# Side-chain edits in an antibody Fv against a bacterial PadR-domain protein

The target was a bacterial transcription regulator PadR N-terminal domain-containing protein.

Target sequence: MELRGHLDLMLLSSLRQLGSAHGYAIIVALRDGSDGVFDLPEGTVYPALHRLERAGLVNSDWDTSGARRRRVYRLTTDGTAALAAKQREWHAFAHGMRALIAPTASEGLA

Starting Fv, with each chain numbered sequentially: VH: QITLKESGPTLVKPTQTLTLTCTFSGFSLDEGEVDLSWIRQPPGKALEWLALIFGSEYISNNPSLKSRLTVTKDTSKNQVVLTMTNMDPVDTATYYCARFDYGTGDSYWGQGTLVTVSS VL: DIQMTQSPSSLSTSVGDRVTITCRASQGIRNKLAWYQQKPGKAPKLLIYEASLSQSGVASRFSGSGSGTDFTFTISSLQPEDVATYFCQQYKRDPETFGQGTKLEIK

Here is the predicted structure of the unmutated complex.
């Protein structure tokens, strides 16, 4: 499956659910939320977060409240709008694919 | 110990292609939240950002120079290479490579290399 | 491109004085602003990032403040070793851009 075409949807979706999160928390959320299907390396996730930030879809700040500084990511207003648009596109695609590849009546013995 | 060092020719003729190599040690571009940038400074003038590479997939070039710039990396050699075509005397500058860690805030710069473009 | 307007272009003052340098961005950059110190013949040294966070090992007399478009760099009590050129840099959007610099000298 081509994950690169949907990486932005996955990252924006995770941030909506988490509210705000450092990069490792996003990696864990993707892995756990997909039952291990989306086990993405730092080398994939961090460059994508950087790209999304330079595009204005996420913001990051350092959280200095703990023993170590951590970058915390969150959606912007534009990021929330982009997520909604990507979700609509995905749902339309998934609906069309489900209808197209659905089992025949004999295969669906139900 | 993190280090960066620029290498390449110090004198280039107009229209020639410049190739500069940043050799680094003590970190990996494929791990964490680290970028490597090329930045130049003409004598007595402001710094100018040329390009940035972040991880394996994010490369951003200064659009004013985009048709002239290529940035590549060789992870096995710990090198990032800047190629700049059609050099002109206005491109005379000290060229730096620099590393920034977005997780820790640490910043490291090479010592820079002066490239002079003249006949 | 986001233009960074830095002022003053040069400043001459006494040891112990408070120094203030400003940068204005042509567009909002939130807090994605850095301050550098550069001595002749040397690479720039990062002092402040995220408008107000000090780099490790940077003296407490150096500080930064501001957000949006207006930013201030302060040296609370100037020391002889602080003679240098100081630059701001925005890194909110590509291409990243720098101020023209402020040359700081001691009377």
């Amino acid at each position: 499956m081509e994950l690169r075409g949907h990486l932005d949807l996955m990252l924006l979706s995770s941030l909506r659910q988490l509210g705000s999160a450092h990069g490792y928390a996003i990696i864990v959320a993707l892995r756990d939320g997909s039952d291990g299907v989306f086990d993405l390396p730092e080398g994939t996730v961090y460059p994508a977060l950087h790209r999304l930030e330079r595009a204005g879809l996420v913001n990051s700040d350092w959280d200095t409240s703990g023993a170590r500084r951590r970058r915390v990511y969150r959606l912007t207003t534009d990021g929330t709008a982009a997520l909604a648009a990507k979700q609509r596109e995905w749902h339309a695609f998934a609906h069309g694919m489900r209808a197209l590849i659905a089992p025949t009546a004999s295969e669906g013995l139900a | 110990q993190i280090t960066l060092k620029e290498s390449g020719p110090t004198l280039v003729k107009p229209t020639q292609t410049l190739t500069l190599t940043c050799t680094f040690s003590g970190f990996s571009l494929d791990e964490g939240e680290v970028d490597l940038s090329w930045i130049r400074q003409p004598p007595g003038k402001a710094l100018e950002w040329l390009a940035l590479i972040f991880g394996s997939e994010y490369i951003s070039n200064n659009p004013s120079l985009k048709s002239r710039l290529t940035v590549t990396k060789d992870t096995s050699k710990n090198q990032v290479v800047l190629t700049m075509t059609n050099m002109d005397p206005v491109d005379t500058a000290t060229y730096y490579c620099a590393r920034f860690d977005y997780g820790t805030g640490d910043s490291y710069w090479g010592q820079g290399t002066l490239v002079t473009v003249s006949s | 491109d986001i233009q960074m307007t830095q002022s003053p272009s040069s400043l001459s003052t006494s040891v112990g004085d408070r120094v203030t340098i400003t940068c204005r961005a042509s567009q909002g950059i939130r807090n994605k602003l850095a301050w550098y110190q550069q001595k002749p013949g040397k690479a720039p040294k990062l002092l402040i990032y995220e408008a107000s966070l000090s780099q490790s090992g940077v003296a407490s007399r150096f500080s930064g403040s501001g957000s949006g478009t207006d930013f201030t760099f302060t040296i609370s009590s100037l020391q002889p070793e602080d003679v240098a050129t100081y630059f701001c840099q925005q890194y909110k959007r590509d291409p990243e851009t720098f101020g023209q610099g402020t040359k700081l000298e001691i009377k």

Every complex described here was a computed model, and every binding outcome was predicted from those models rather than measured.

## 1. Heavy G55→L

The first design carried heavy G55→L in CDR-H2 and scored far below the starting Fv. The glycine had only grazed target P47, in a helix. With leucine there, the Fv could not be placed on the target with confidence, leaving no new contacts to interpret. The loop may have lacked room for a side chain, or needed a backbone conformation that glycine adopts more easily. The starting Fv remained the running best.

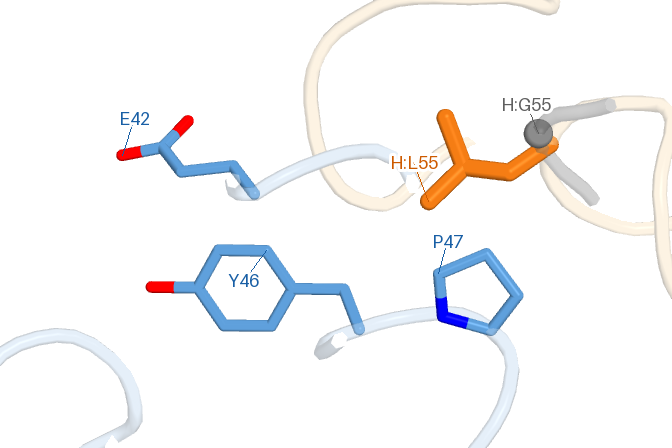
Heavy G55→L beside target E42, Y46 and P47, with the old residue in gray, the new side chain in orange and target residues in blue. In every panel, a dashed line is a polar contact in that particular model; the text counts only contacts that most of the models share.

## 2. Light D94→A

Light D94→A, in CDR-L3, was expected to reduce affinity sharply and was dropped. The aspartate had formed a salt bridge with target R54, a helical arginine also paired with light E96. Alanine removed the carboxylate, and no reliable binding arrangement emerged. This suggested that light E96 could not compensate for the loss of its acidic neighbour.

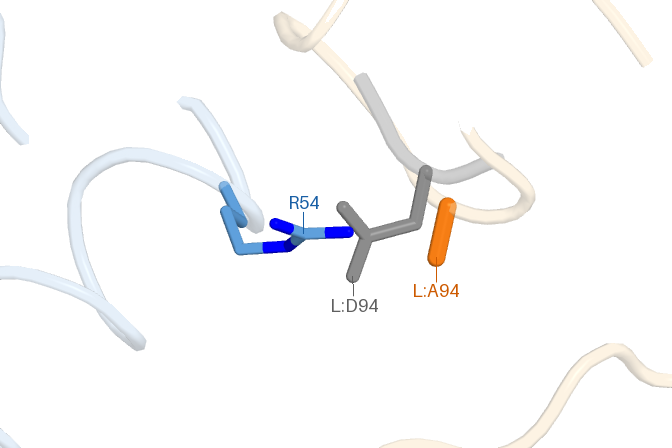
Light D94→A shown with target R54.

## 3. Light Y49→M

With the framework edit light Y49→M, the design came out ahead in the prediction. Tyrosine had rested against target W62, on a strand, and hydrogen-bonded to target R69, in a loop. Methionine kept the tryptophan contact but gave up that bond. Elsewhere, target R71 gained a salt bridge with light E50 and a backbone hydrogen bond with heavy Y102, while light R30 bonded to the backbone of target S60. The flexible, nonpolar side chain may have allowed the surrounding loops to settle more favorably. This design became the running best.

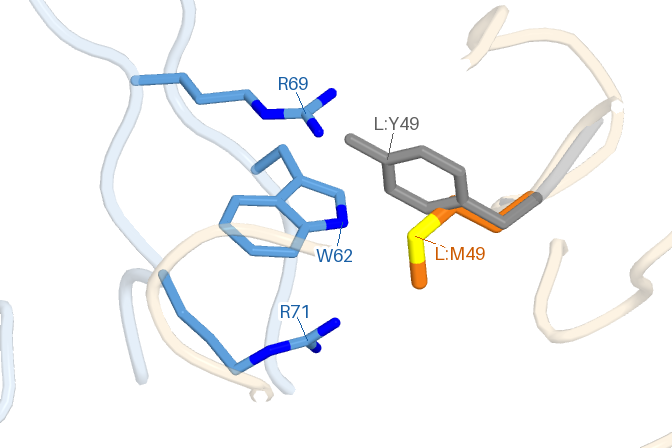
Light Y49→M among target W62, R69 and R71.

## 4. Light D94→E

Lengthening the CDR-L3 acid through light D94→E gave a design that scored below the running best and was set aside. Like aspartate, glutamate lay against target R54 and formed a salt bridge with it. It also added a hydrogen bond to target H50, but the backbone hydrogen bond between light Y91 and target R54 disappeared. Together with the larger penalty for alanine, this suggested that both charge and reach mattered, with the extra methylene disturbing the arrangement around the arginine.

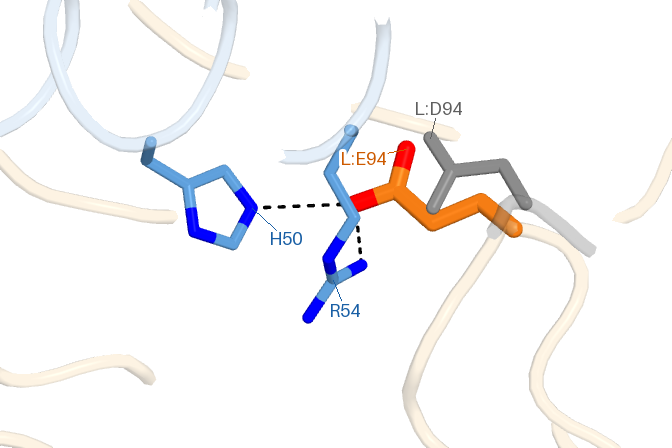
Light D94→E beside target H50 and R54.

## 5. Heavy E57→D

Heavy E57→D, in CDR-H2, left predicted affinity essentially unchanged. The glutamate had made no persistent contact with the target, and aspartate only brushed target R4 and P47. An acid so loosely engaged could apparently be shortened with little consequence. The running best kept its glutamate.

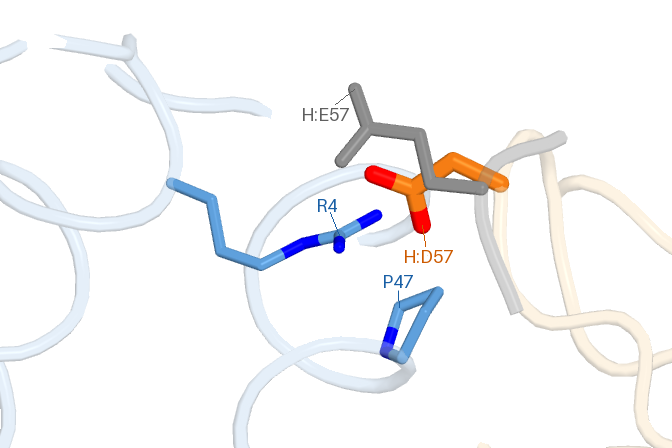
Heavy E57→D shown with target R4 and P47.

## 6. Light L53→F

The CDR-L2 edit light L53→F was expected to enhance affinity. Leucine had touched target W62, whereas phenylalanine covered both that residue and target T64 in the adjoining loop. The broader ring plausibly buried more surface beside the tryptophan. That benefit appeared to outweigh changes at light R30, which lost its bond to the backbone of target S60 and approached the similarly charged target R74. Light F53 joined light M49 in the running best.

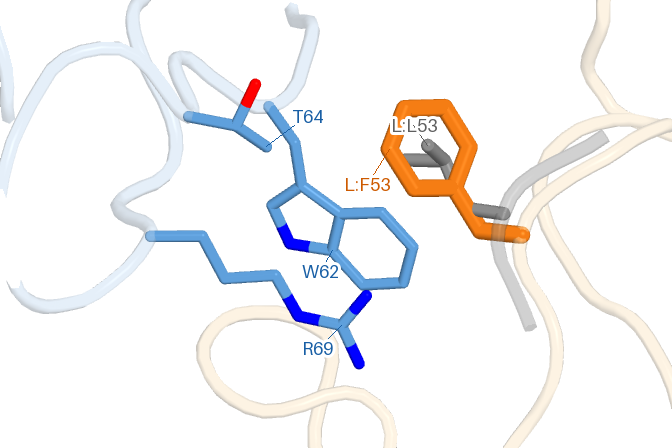
Light L53→F near target W62, T64 and R69.

## 7. Heavy E33→W

The design bearing heavy E33→W in CDR-H1 came out far behind in the prediction and was discarded. Glutamate had lain against target Y46, R71 and Y73 and hydrogen-bonded to the last of these. Tryptophan retained only the contact with target Y46. The disturbance spread: heavy G32 lost its backbone bond to target E42, heavy F54 left target Y46, and heavy Y58 left target H50. Although some new contacts formed elsewhere, the bulky indole seemed to have displaced the heavy-chain loops as well as removing a polar anchor.

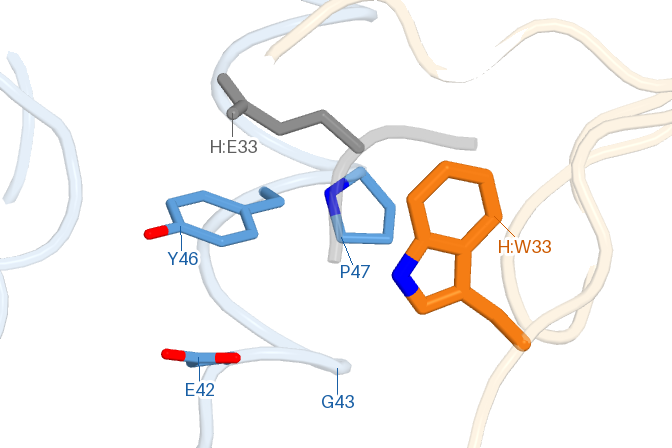
Heavy E33→W with target E42, G43, Y46 and P47, the old binder superimposed on the new pose.

## 8. Heavy Y102→F

Heavy Y102→F removed only a hydroxyl from CDR-H3, and the design scored far below the running best. Tyrosine had pressed against target H50 and R71 while hydrogen-bonding to target R54. Phenylalanine preserved the backbone hydrogen bonds to target W62 and R71 but lost the side-chain contacts. The hydroxyl therefore appeared to hold the ring in position in addition to making its own bond. Tyrosine was retained.

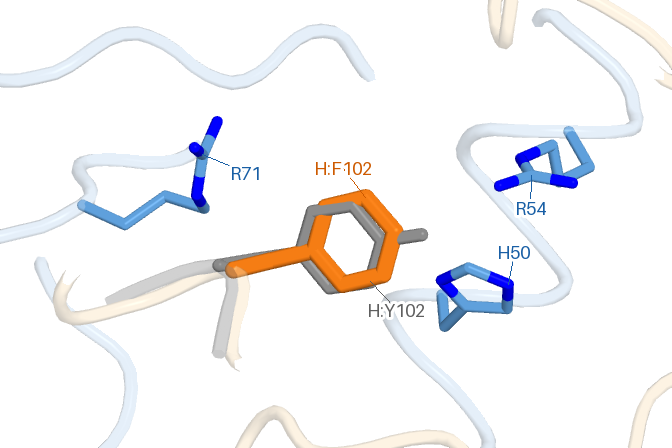
Heavy Y102→F among target H50, R54 and R71.

## 9. Heavy G103→M

At the next CDR-H3 position, heavy G103→M was expected to reduce affinity and was not adopted. The backbone hydrogen bond to target W62 survived, and the new side chain reached target R71. However, heavy E33 lost its contact with that arginine and its bond to target Y73, and heavy G32 lost its bond to target E42. Methionine may have competed with CDR-H1 for space, a cost that new heavy-chain contacts with target H50 and R54 apparently did not repay.

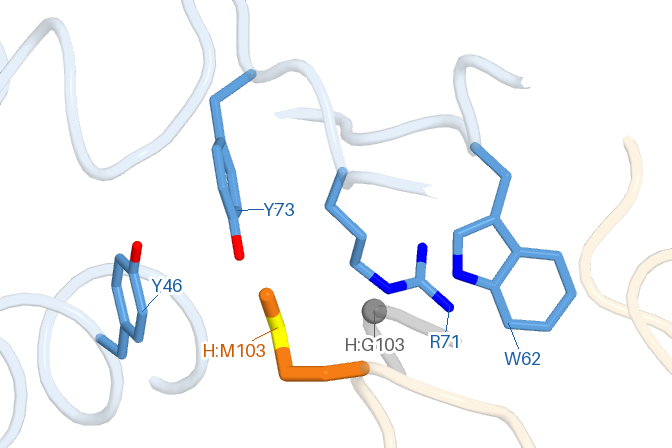
Heavy G103→M beside target Y46, W62, R71 and Y73.

## 10. Heavy Y58→V

Heavy Y58→V, in CDR-H2, put the design behind in the prediction. The tyrosine had lain along target H50 and R51, whereas valine made no lasting contact and was probably too short to reach the helix. Heavy Y102 also switched its hydrogen bond from target R54 to target E53. Lost coverage of the helix was the simplest explanation, and heavy Y58 stayed.

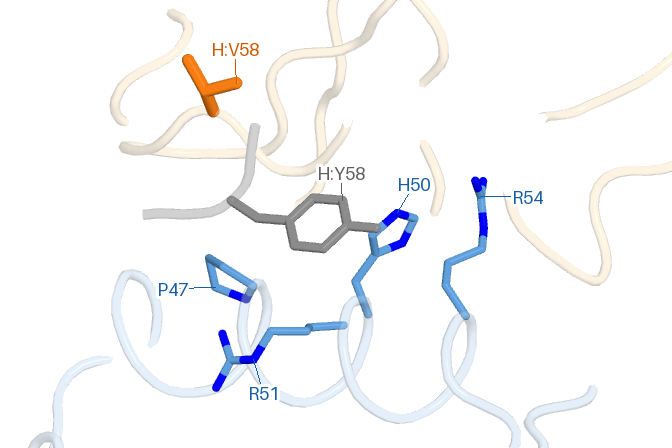
Heavy Y58→V shown with target P47, H50, R51 and R54.

## 11. Light K92→V

With light K92→V in CDR-L3, the design scored below the running best and was passed over. Lysine had donated a hydrogen bond to target N59, on a strand; valine could not, and merely skimmed target R54. Heavy Y102 also lost contact with target H50, although heavy D30 gained a main-chain bond with target G43. The position seemed to suit a long polar side chain better than a short, branched, nonpolar one.

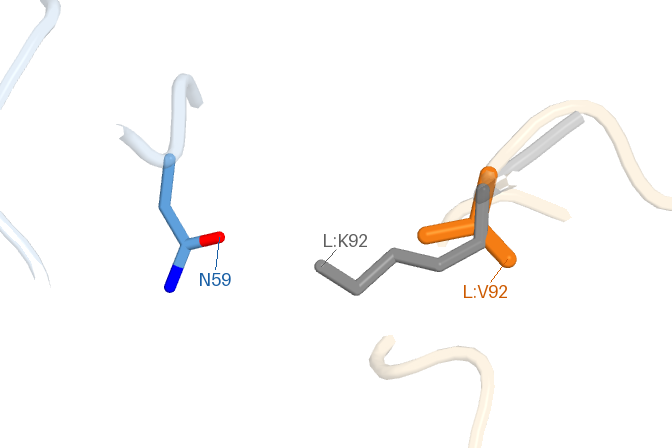
Light K92→V beside target N59.

## 12. Light M49→Y

Light M49→Y restored the original framework residue and was expected to reduce affinity substantially. Tyrosine maintained the contact with target W62 and recovered its hydrogen bond to target R69. Meanwhile, the backbone bonds from heavy G32 to target E42 and from heavy Y102 to target W62 were lost, along with the contact between heavy E33 and target R71. As in design 3, tyrosine's local bond seemed to come at the expense of the wider fit, and the neighbouring light F53 may have made its ring harder to accommodate. Methionine stayed.

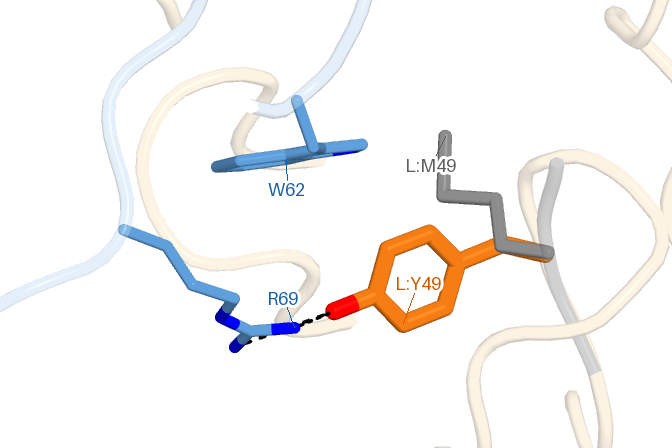
Light M49→Y near target W62 and R69.

## 13. Light Y91→E

The CDR-L3 edit light Y91→E came out behind in the prediction and was not kept. Both residues made a backbone hydrogen bond to target R54, and the new carboxylate formed no salt bridge with it. Light K32 exchanged its salt bridge with target D61 for one with target E53, and heavy E33 lost contact with target R71. The added charge, or the missing ring, may have rearranged neighbouring side chains, but the direct contacts did not explain the result.

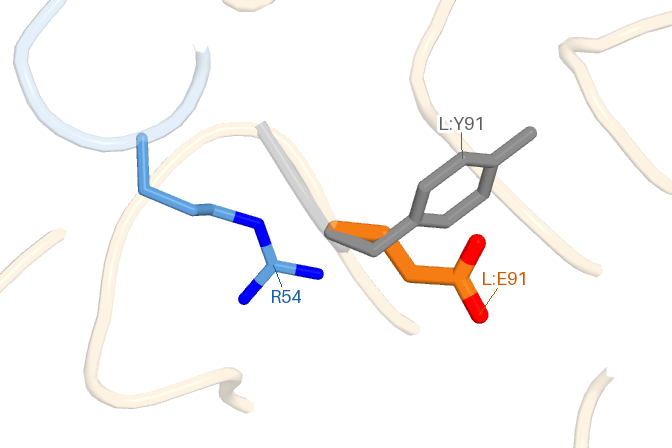
Light Y91→E shown with target R54.

## 14. Light K32→E

Reversing a CDR-L1 charge with light K32→E produced a design that scored far below the running best. Although lysine had sat near the positive target R71, it had formed a salt bridge with target D61 and bonded to the backbone of target S60. Glutamate made neither interaction and lay close to the negative target E53. Heavy E33 and Y102 also stopped resting against target R71. Lysine's partners apparently mattered more than its repulsion from the arginine, and it remained in place.

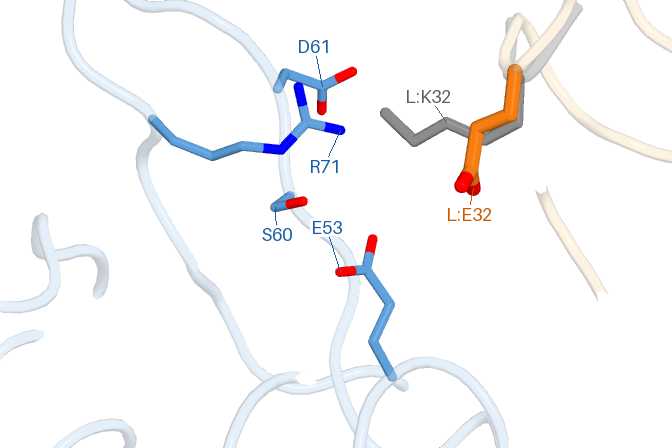
Light K32→E among target E53, S60, D61 and R71.

## 15. Heavy D35→Y

Heavy D35→Y, in CDR-H1, scored above the running best. Aspartate had had no consistent partner on the target, whereas tyrosine reached target H50. Along the same helix, heavy E57 gained contact with target P47 and heavy Y58 with target R54. Heavy Y102 moved its hydrogen bond from target R54 to target E53 and lost its backbone bond to target W62, while heavy E33 left target R71. The ring probably filled a gap beside the histidine and improved coverage of the helix enough to offset those losses. The edit was carried forward.

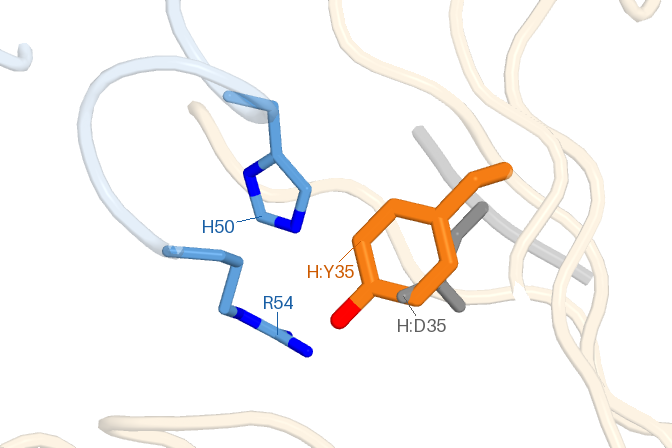
Heavy D35→Y beside target H50 and R54.

## 16. Heavy G32→M

Introducing heavy G32→M in CDR-H1 was expected to reduce affinity. Glycine's backbone hydrogen bond to target E42 gave way to side-chain contacts with target E42 and Y46. The newly acquired helix contacts of heavy E57 and Y58 disappeared, and heavy Y102 lost touch with target H50. Added bulk at this edge may have eased the heavy chain away from the helix. The running best kept glycine.

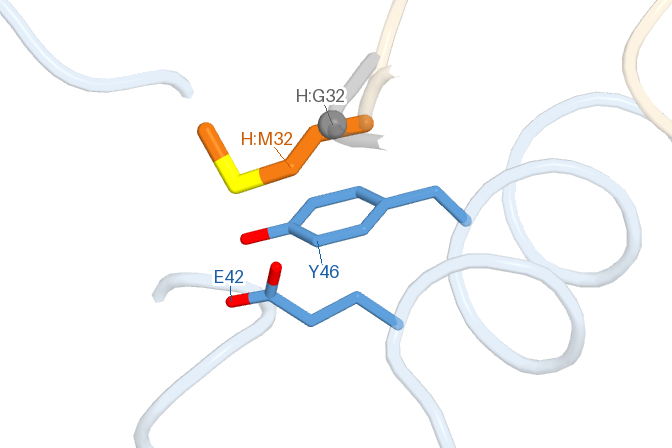
Heavy G32→M near target E42 and Y46.

## 17. Light K92→R

Light K92→R, in CDR-L3, came out about level with the running best in the prediction. In this background, lysine had only fleeting contact with target E53, R54 and N59. Arginine formed a hydrogen bond to target N59, but light N31 lost its bond to target D61. These changes plausibly cancelled, consistent with either long basic residue suiting the position. The edit was not adopted.

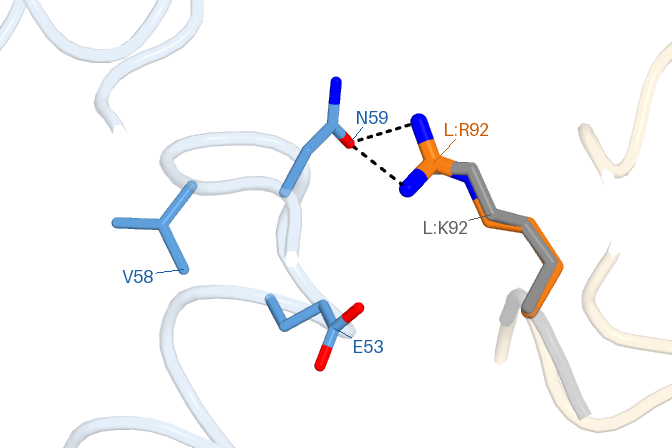
Light K92→R shown with target E53, V58 and N59.

## The resulting design and the target's preferences

Design 15 was the best overall, combining light Y49→M, light L53→F and heavy D35→Y. It scored far above the starting Fv, and its interface was modelled with confidence.

Final sequence: VH: QITLKESGPTLVKPTQTLTLTCTFSGFSLDEGEVYLSWIRQPPGKALEWLALIFGSEYISNNPSLKSRLTVTKDTSKNQVVLTMTNMDPVDTATYYCARFDYGTGDSYWGQGTLVTVSS VL: DIQMTQSPSSLSTSVGDRVTITCRASQGIRNKLAWYQQKPGKAPKLLIMEASFSQSGVASRFSGSGSGTDFTFTISSLQPEDVATYFCQQYKRDPETFGQGTKLEIK

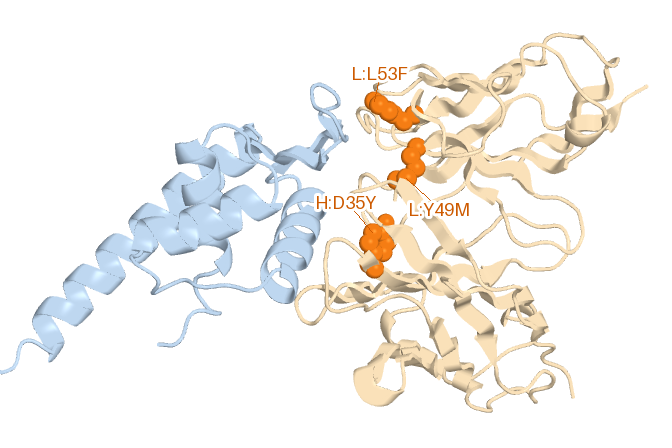
The whole final complex, with the target in pale blue, the binder in pale orange and side chains that differ from the start as orange spheres.

The predictions favored aromatic coverage of the helix around target H50, supplied by heavy Y35, F54, Y58 and Y102. Heavy position 102 needed its hydroxyl as well as its ring, while heavy F54 was never varied. Target R54 was held by the acids light D94 and E96 and the backbone of light Y91, with aspartate preferred over both glutamate and alanine at light position 94.

Around target W62, the models favored a flexible nonpolar methionine at light position 49 and a phenylalanine at light position 53. Polar anchors completed the site: a basic light K32 facing target S60 and D61, an acidic heavy E33 bonded to target Y73, and, more loosely, lysine or arginine at light position 92.

The predictions disfavored bulky replacements for heavy G32, G55, G103 and E33, a short side chain at heavy position 58, acids at light positions 32 and 91, and tyrosine at light position 49. Several of those edits added a local contact while costing others elsewhere. The favored binder extended its coverage of target H50 and the surface beside target W62 while keeping its glycines and its main polar anchors.